# Designing a minibinder for a Bifidobacterium tail assembly chaperone

The target is a tail assembly chaperone from Bifidobacterium.

Target sequence: MTAKKNDTETPKKEFPETFGQLVEEYPELKGLPELVPARDFNAEQSADFTVLLTLLDTQMPGLDAKDDPMDAALLVARVVSISNDFYKGLAKDEKAYEQWATGRDGNVLFSAFLALSMFYRVELGKSEASRTPTETARSN

Starting minibinder: SDRLIRGFPEFMPVLIERLERAPGDGDAARLYAPFLTYAEIFYRAYPDIPPEELERARRLYEEAQ

In silico complex, binder last:
């Protein structure tokens, strides 16, 4: 995160709207091969993504129960492993994806997957909103 | 409501406490850097997170490096 983040950048500021903008903000994603976009998720992919988001929402905030530094490290590793399985399954070229994910620092992959997960969350929310022609789809 | 973000507000005080307990030990602070990254990326989803706590956590991490 840059040092210039300030109080006026509200939680309502939208996440990067294109993958190119996402990579500009999170260069950890540079070179990531093409993935299935959120609007094209099949039902299994949508369900698996809900599980990934649930992991991020329930396990990451549970840091207050983790007094052992090893437990904190294991949580990060679990997030990376589950995220990697999910995004590898979205890769249109699995070998290119594996090259991108190989030889990388675990914390770099962690950051990349978090940024990617937030991007997909926003994109899936937009896809859901487009099925109702009116104002209300932000509830996701 | 959005249950997936519900636990986050209780998270920041704990993260700051952990980073404060690791001053001058870069290896220990580095264990919590992924949690700082989580907070910064998901800050946009938690409207009640005070921005000064994010800045404080980031400074604690940088000073431990």
């Amino acid at each position: 995160m840059t040092a210039k983040k300030n109080d006026t950048e509200t939680p309502k500021k939208e996440f990067p709207e294109t993958f190119g903008q996402l990579v500009e903000e999170y260069p950890e994603l540079k070179g990531l091969p093409e993935l299935v976009p959120a609007r094209d998720f099949n039902a299994e992919q949508s369900a698996d993504f809900t599980v990934l988001l649930t992991l991020l929402d329930t396990q990451m905030p549970g840091l207050d129960a983790k007094d052992d530094p090893m437990d904190a490290a294991l949580l990060v590793a679990r997030v990376v492993s589950i995220s990697n399985d999910f995004y590898k399954g979205l890769a249109k070229d699995e070998k290119a994806y594996e090259q991108w994910a190989t030889g990388r620092d675990g914390n770099v992959l962690f950051s990349a997957f978090l940024a990617l997960s937030m991007f997909y969350r926003v994109e899936l929310g937009k896809s859901e909103a487009s099925r109702t022609p009116t104002e209300t789809a932000r509830s996701n | 409501s959005d249950r997936l973000i519900r636990g986050f507000p209780e998270f920041m005080p704990v993260l700051i406490e952990r980073l404060e307990r690791a001053p001058g030990d870069g290896d220990a602070a580095r264990l919590y850097a992924p949690f700082l990254t989580y907070a910064e990326i998901f800050y946009r989803a938690y409207p009640d997170i005070p921005p000064e706590e994010l800045e404080r956590a980031r400074r604690l991490y940088e000073e431990a490096q």

All structures and binding changes here are computed predictions, not laboratory measurements.

## The rim of the interface

Assume D2E, E40K and P51R are introduced, at three binder positions with no steady target contact. Is binding predicted to drop? Yes, it is, and the starting design remains the template. The variant cannot be placed on the target with confidence. Lost contacts don't explain this, though a charge reversal or the removal of a loop proline might disturb the binder itself.

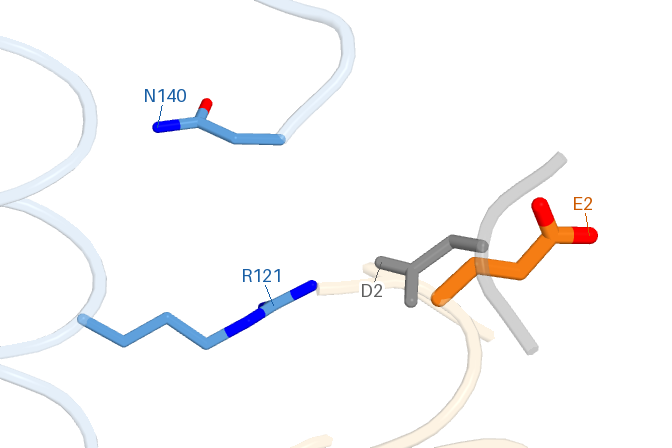
D2E near target Arg121 and Asn140, with the variant laid onto the earlier pose; close-ups show old side chains in gray, new ones in orange and target residues in blue. Throughout, dashed lines are the polar contacts of just the one model drawn; the text follows the consensus of the predictions, so the two can differ.

P13R and R18Q both fall in helix 1. Pro13 has no steady contact, while Arg18 hydrogen-bonds to the backbone of target Asp64 and forms a salt bridge with Asp67. Is this variant a stronger binder than the template? Yes, it is predicted to be far stronger, and it becomes the template. Gln18 packs against target Lys66, while Arg13 makes no lasting contact. Removing proline may steady the helix, and neutral glutamine may suit a neighboring lysine, but the two effects can't be separated.

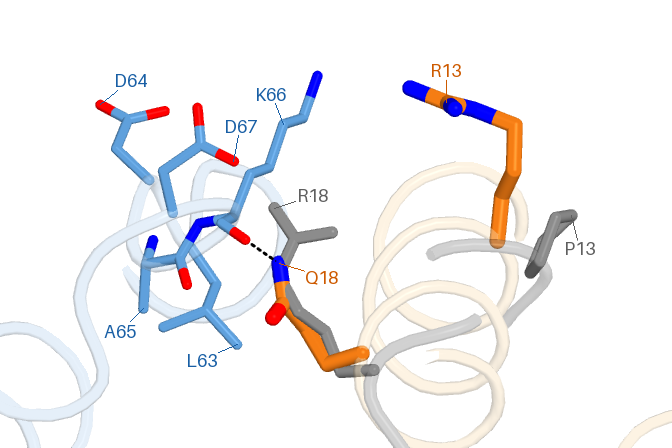
R18Q and P13R, with the target stretch from Leu63 to Asp67.

Now take R44A with E53D. Binder Arg44, in helix 2, hydrogen-bonds to the backbone of target Glu14, rests against Phe15 and forms a salt bridge with Glu25. Binder Glu53, in helix 3, has no steady contact. Is the pair neutral for binding? No, it is predicted to be very detrimental. Ala44 only grazes target Phe15 and Tyr26, and Asp53 stays out of the interface. The likelier cause is the loss of arginine's reach and charge.

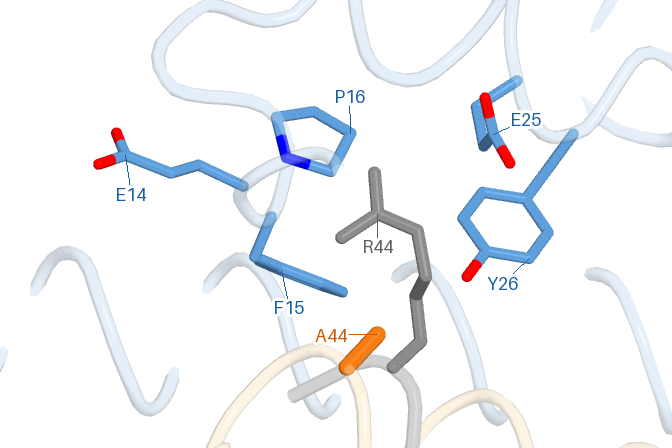
R44A beside target Glu14, Phe15, Pro16, Glu25 and Tyr26.

## Helix 1 along target Asp57 and Pro61

The next design combines D2E, G7N and E10K. Binder Asp2 has no steady contact, and Gly7 and Glu10 just brush target Pro61. Does it lose affinity? No, it gains predicted affinity and takes over as the template. Asn7 hydrogen-bonds to the backbone of target Asp57, Lys10 packs on Pro61, and Glu2 makes no regular contact. Binder Arg3 also gains a salt bridge with Asp57. Swapping glutamate for lysine may suit this acidic stretch of the target, though the three edits share the result.

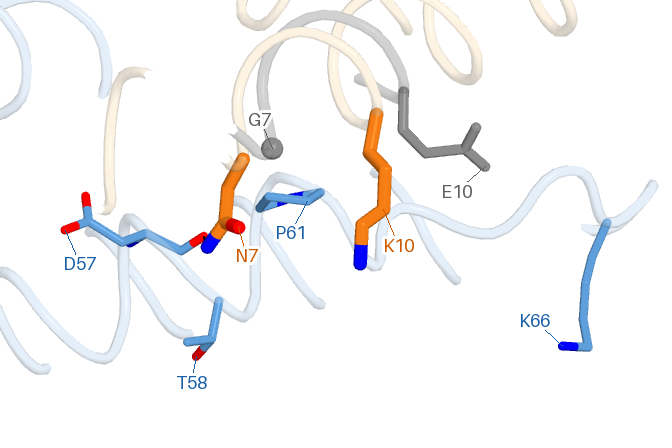
G7N and E10K with target Asp57, Thr58, Pro61 and Lys66.

Assume N7G then restores the glycine, removing the side chain that bonds to target Asp57. Is binding predicted to drop? No, it stays about level, and the template keeps Asn7. Gly7 is back to skimming Pro61. The hydrogen bond appears dispensable, which suggests that the previous gain owes more to Lys10, Glu2 or both.

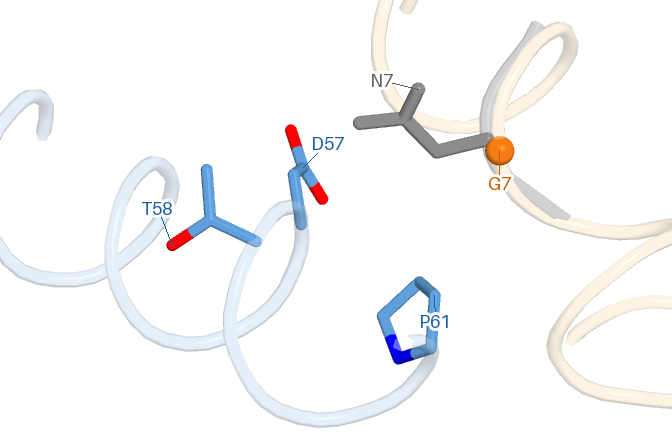
N7G beside target Asp57, Thr58 and Pro61.

## The face of helix 2

Binder Thr37 makes only glancing contact with target Ser111. Is the T37I variant a stronger binder than the template? No, it is predicted to be far weaker, with no reliable placement on the target. Isoleucine trades threonine's hydroxyl for a larger hydrocarbon group, which may crowd the serine or deny it a polar neighbor.

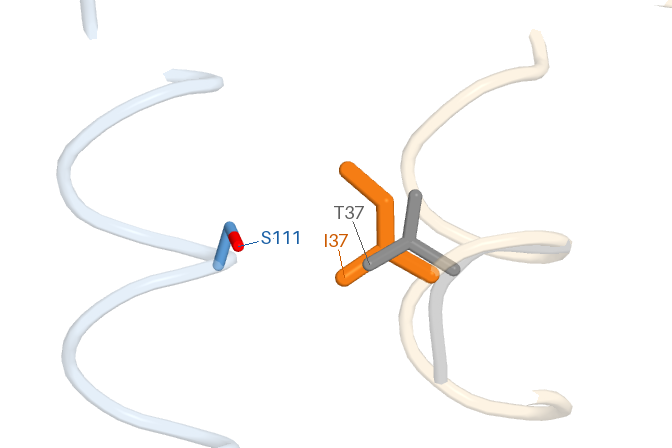
T37I next to target Ser111.

Binder Leu31 packs against target Pro69. Is L31N a neutral change? No, it is predicted to be detrimental. Asn31 still lies against Pro69, but a polar amide is probably a poorer partner for the proline ring than leucine. Farther away, binder Arg3 loses its hydrogen bond to target Thr54.

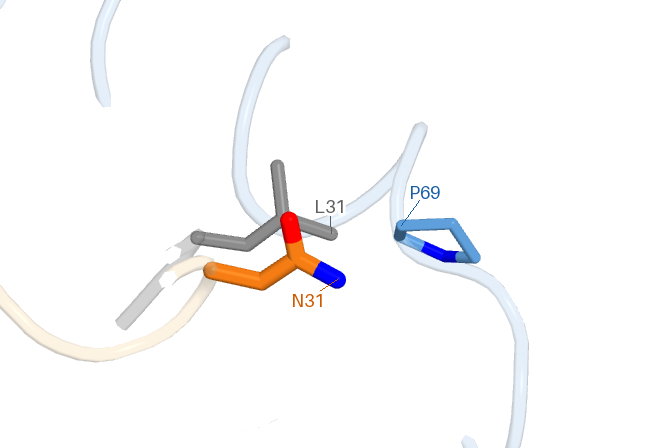
L31N against target Pro69.

T37L offers a differently branched replacement for the threonine that grazes target Ser111. Does this variant lose affinity? Yes, predicted affinity falls sharply, and the pose is again uncertain. Since isoleucine and leucine fare alike, size or hydrophobicity is a likelier problem than branching. A light contact evidently need not mean room to spare.

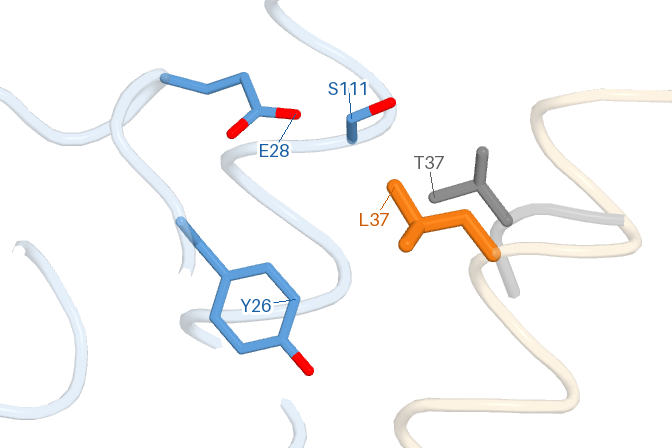
T37L with target Tyr26, Glu28 and Ser111.

Assume E17S, L31Q and Y38T are introduced together. In the template, Glu17 brushes target Ala65, Leu31 sits on Pro69, and Tyr38 packs on Met60 and Leu114. Is binding predicted to drop? Yes, steeply, and no trustworthy pose emerges. Threonine probably cannot fill the space of the aromatic ring. However, position 31 has already proved sensitive to a polar amide, so Y38T cannot take all the blame.

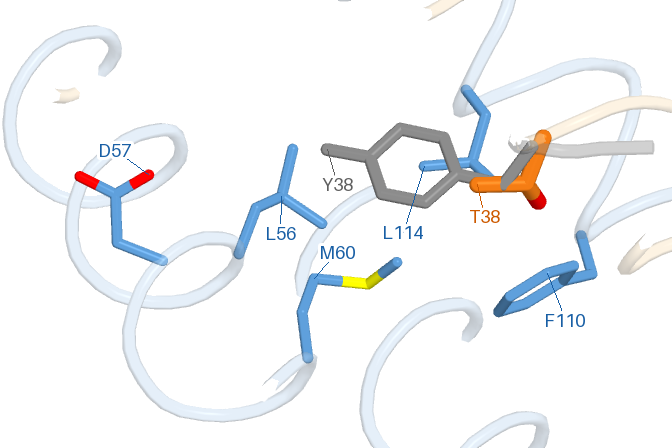
Y38T among target Leu56, Asp57, Met60, Phe110 and Leu114.

Another design makes Q18N, F35R and R44H. Binder Gln18 bonds to the backbone of target Asp64 and touches Ala65. Phe35 nestles among Met60, Leu63, Ala72, Leu75, Val76 and Phe110, while Arg44 engages Lys13, Glu14, Phe15 and Glu25. Is this a stronger binder than the template? No, it is predicted to be much weaker, and its position on the target is unresolved. Arginine at 35 would bury a charge in a hydrophobic pocket, and histidine at 44 is shorter than arginine and mostly uncharged. Either could be costly.

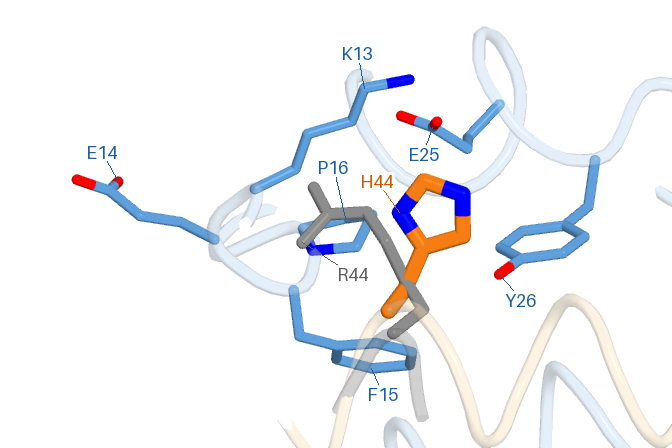
R44H with target Lys13 through Pro16, Glu25 and Tyr26.

P34A and R44Q change the proline that packs on target Asn107 and Phe110, and the arginine that pairs with Glu25. Is this combination neutral? No, predicted binding suffers badly, with no dependable pose. Glutamine can form hydrogen bonds but no salt bridge, and alanine offers less packing surface than proline. Every design that replaces Arg44 has dropped sharply, which points to its importance, although each carries other edits too.

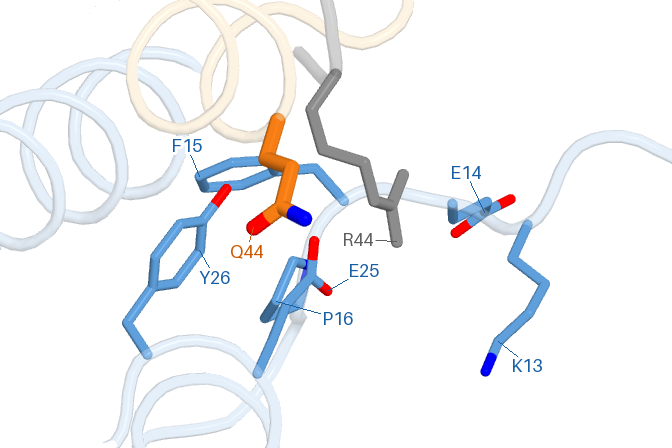
R44Q near target Lys13 through Pro16, Glu25 and Tyr26, with the variant laid onto the earlier pose.

## Around target Met118 and Leu63

Binder Leu4 packs on target Asp57, Met118 and Arg121, and Pro47, in the loop after helix 2, rests on Lys12. Does a variant with L4I and P47N lose affinity? Yes, a large loss is predicted. Ile4 keeps only the Asp57 contact, Asn47 hardly reaches target Glu14, and binder Arg3 loses its bonds to Thr54 and Asp57. Isoleucine branches closer to the backbone and may fit this spot less well, while losing proline may loosen the loop.

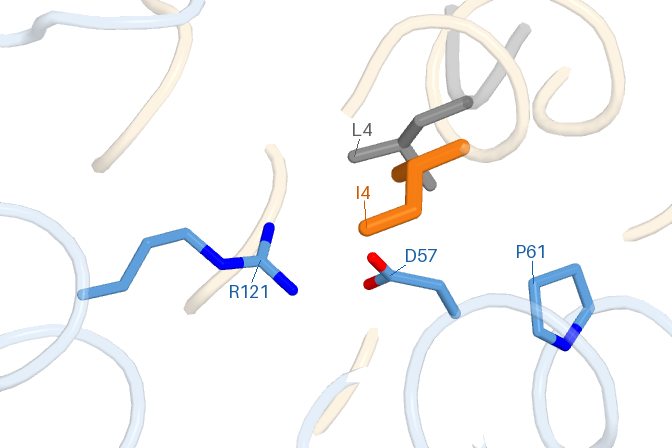
L4I with target Asp57, Pro61 and Arg121, with the old binder laid onto the new pose.

Assume Y32L and F42P are introduced. Binder Tyr32 packs on target Leu63 and Ala72, and Phe42 lightly touches Met118. Is binding predicted to drop? Yes, by a wide margin, and the variant finds no convincing pose. Proline lacks the backbone NH needed within a helix, so it may distort helix 2 just beside Ile41 and Arg44. The smaller side chain at 32 could also contribute.

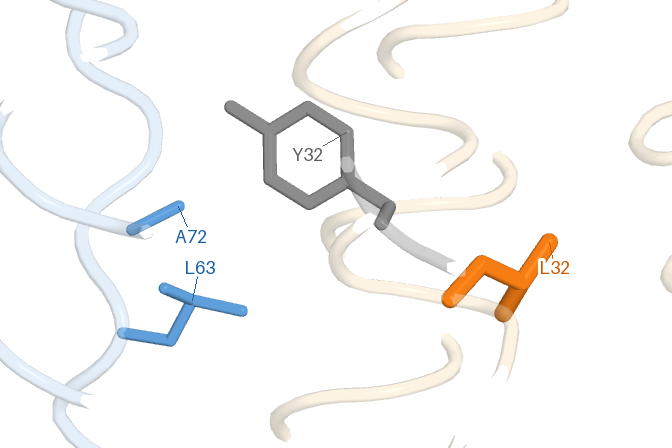
Y32L near target Leu63 and Ala72, with the variant laid onto the earlier pose.

## Helix 1 beside target residues 63 to 67

Binder Arg21 hydrogen-bonds to the backbone of target Ala65 and forms a salt bridge with Asp67. Is the R21E variant a stronger binder than the template? No, the two are predicted to be about equivalent, so Arg21 stays. Glu21 forms its own salt bridge with target Lys66. Because this loop presents both charges side by side, either sign can apparently find a partner.

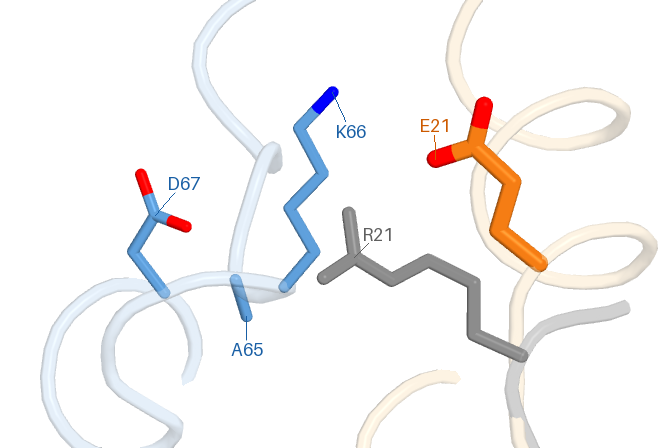
R21E beside target Ala65, Lys66 and Asp67.

Binder Val14 packs against target Leu63 and Asp64. Is V14G neutral for binding? No, it is predicted to be beneficial, and this design becomes the template. Gly14 scarcely touches either residue, but binder Phe11 gains packing on Leu63, and Gln18 bonds to the Leu63 backbone. Removing the side chain may let helix 1 settle closer. That seems to outweigh glycine's usual cost in a helix, the loss of Tyr32's contact with Leu63, and the approach of binder Glu17 to the like-charged Asp64.

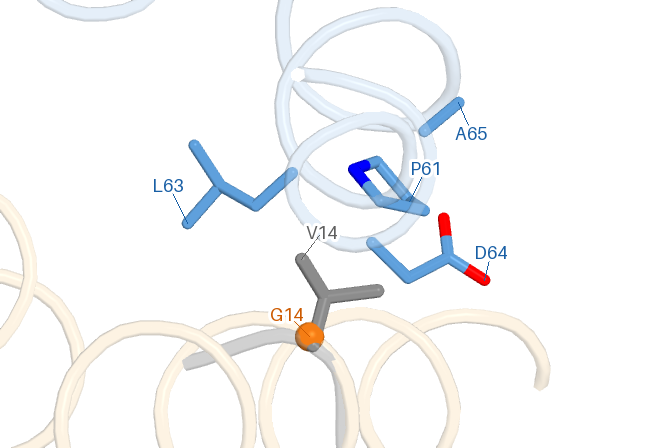
V14G with target Pro61, Leu63, Asp64 and Ala65.

## The loop after helix 2

Binder Tyr46 packs against target Met118. Does the Y46D variant lose affinity? Yes, it is predicted to lose a great deal. Asp46 holds no steady contact, binder Leu4 also comes off Met118, and Lys10 and Phe11 lose packing on Pro61 and Leu63, respectively. A short, charged side chain probably cannot cover methionine as an aromatic ring does, and the disruption seems to spread to helix 1.

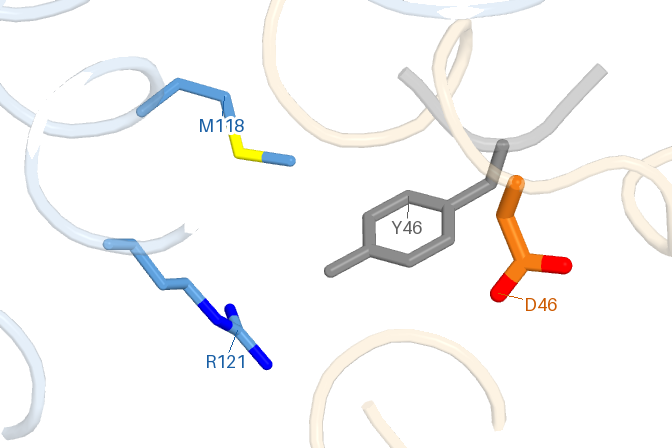
Y46D near target Met118 and Arg121.

## What this target wants from a binder

The best design carries D2E, G7N, E10K, P13R, V14G and R18Q. Its predicted binding is far better than that of the starting design, and its interface is modelled with confidence.

Final sequence: SERLIRNFPKFMRGLIEQLERAPGDGDAARLYAPFLTYAEIFYRAYPDIPPEELERARRLYEEAQ

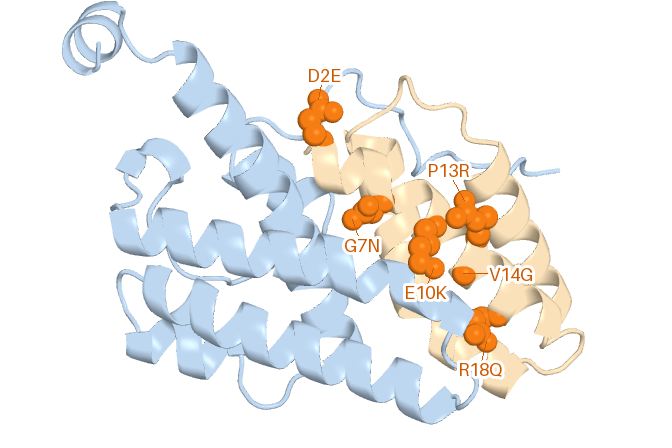
The final complex, with the target in pale blue, the binder in pale orange and side chains that differ from the start as orange spheres.

The predictions favor a hydrophobic center. Binder Phe35 fills the target pocket between Met60, Leu63, Ala72, Leu75, Val76 and Phe110, with Phe11, Pro34, Tyr38 and Ile41 packing nearby. Support for these positions comes from contacts or combined edits. Single edits make a more direct case for leucine at 31, against target Pro69, and tyrosine at 46, against Met118. Leu4 also appears to help cover Met118.

At the edges, the predictions favor a long, positive side chain at binder position 44, facing target Glu25, a small polar threonine at 37, and glycine over valine at 14. Arg13 with Gln18, and Lys10 with Glu2, are favored as groups. Position 7 tolerates glycine or asparagine, and position 21 accepts either charge.

The edits to avoid, by these predictions, are larger hydrophobic residues at 37, a polar amide at 31 and aspartate at 46. Replacing Arg44, burying a charge at 35 and adding a proline at 42 also look risky.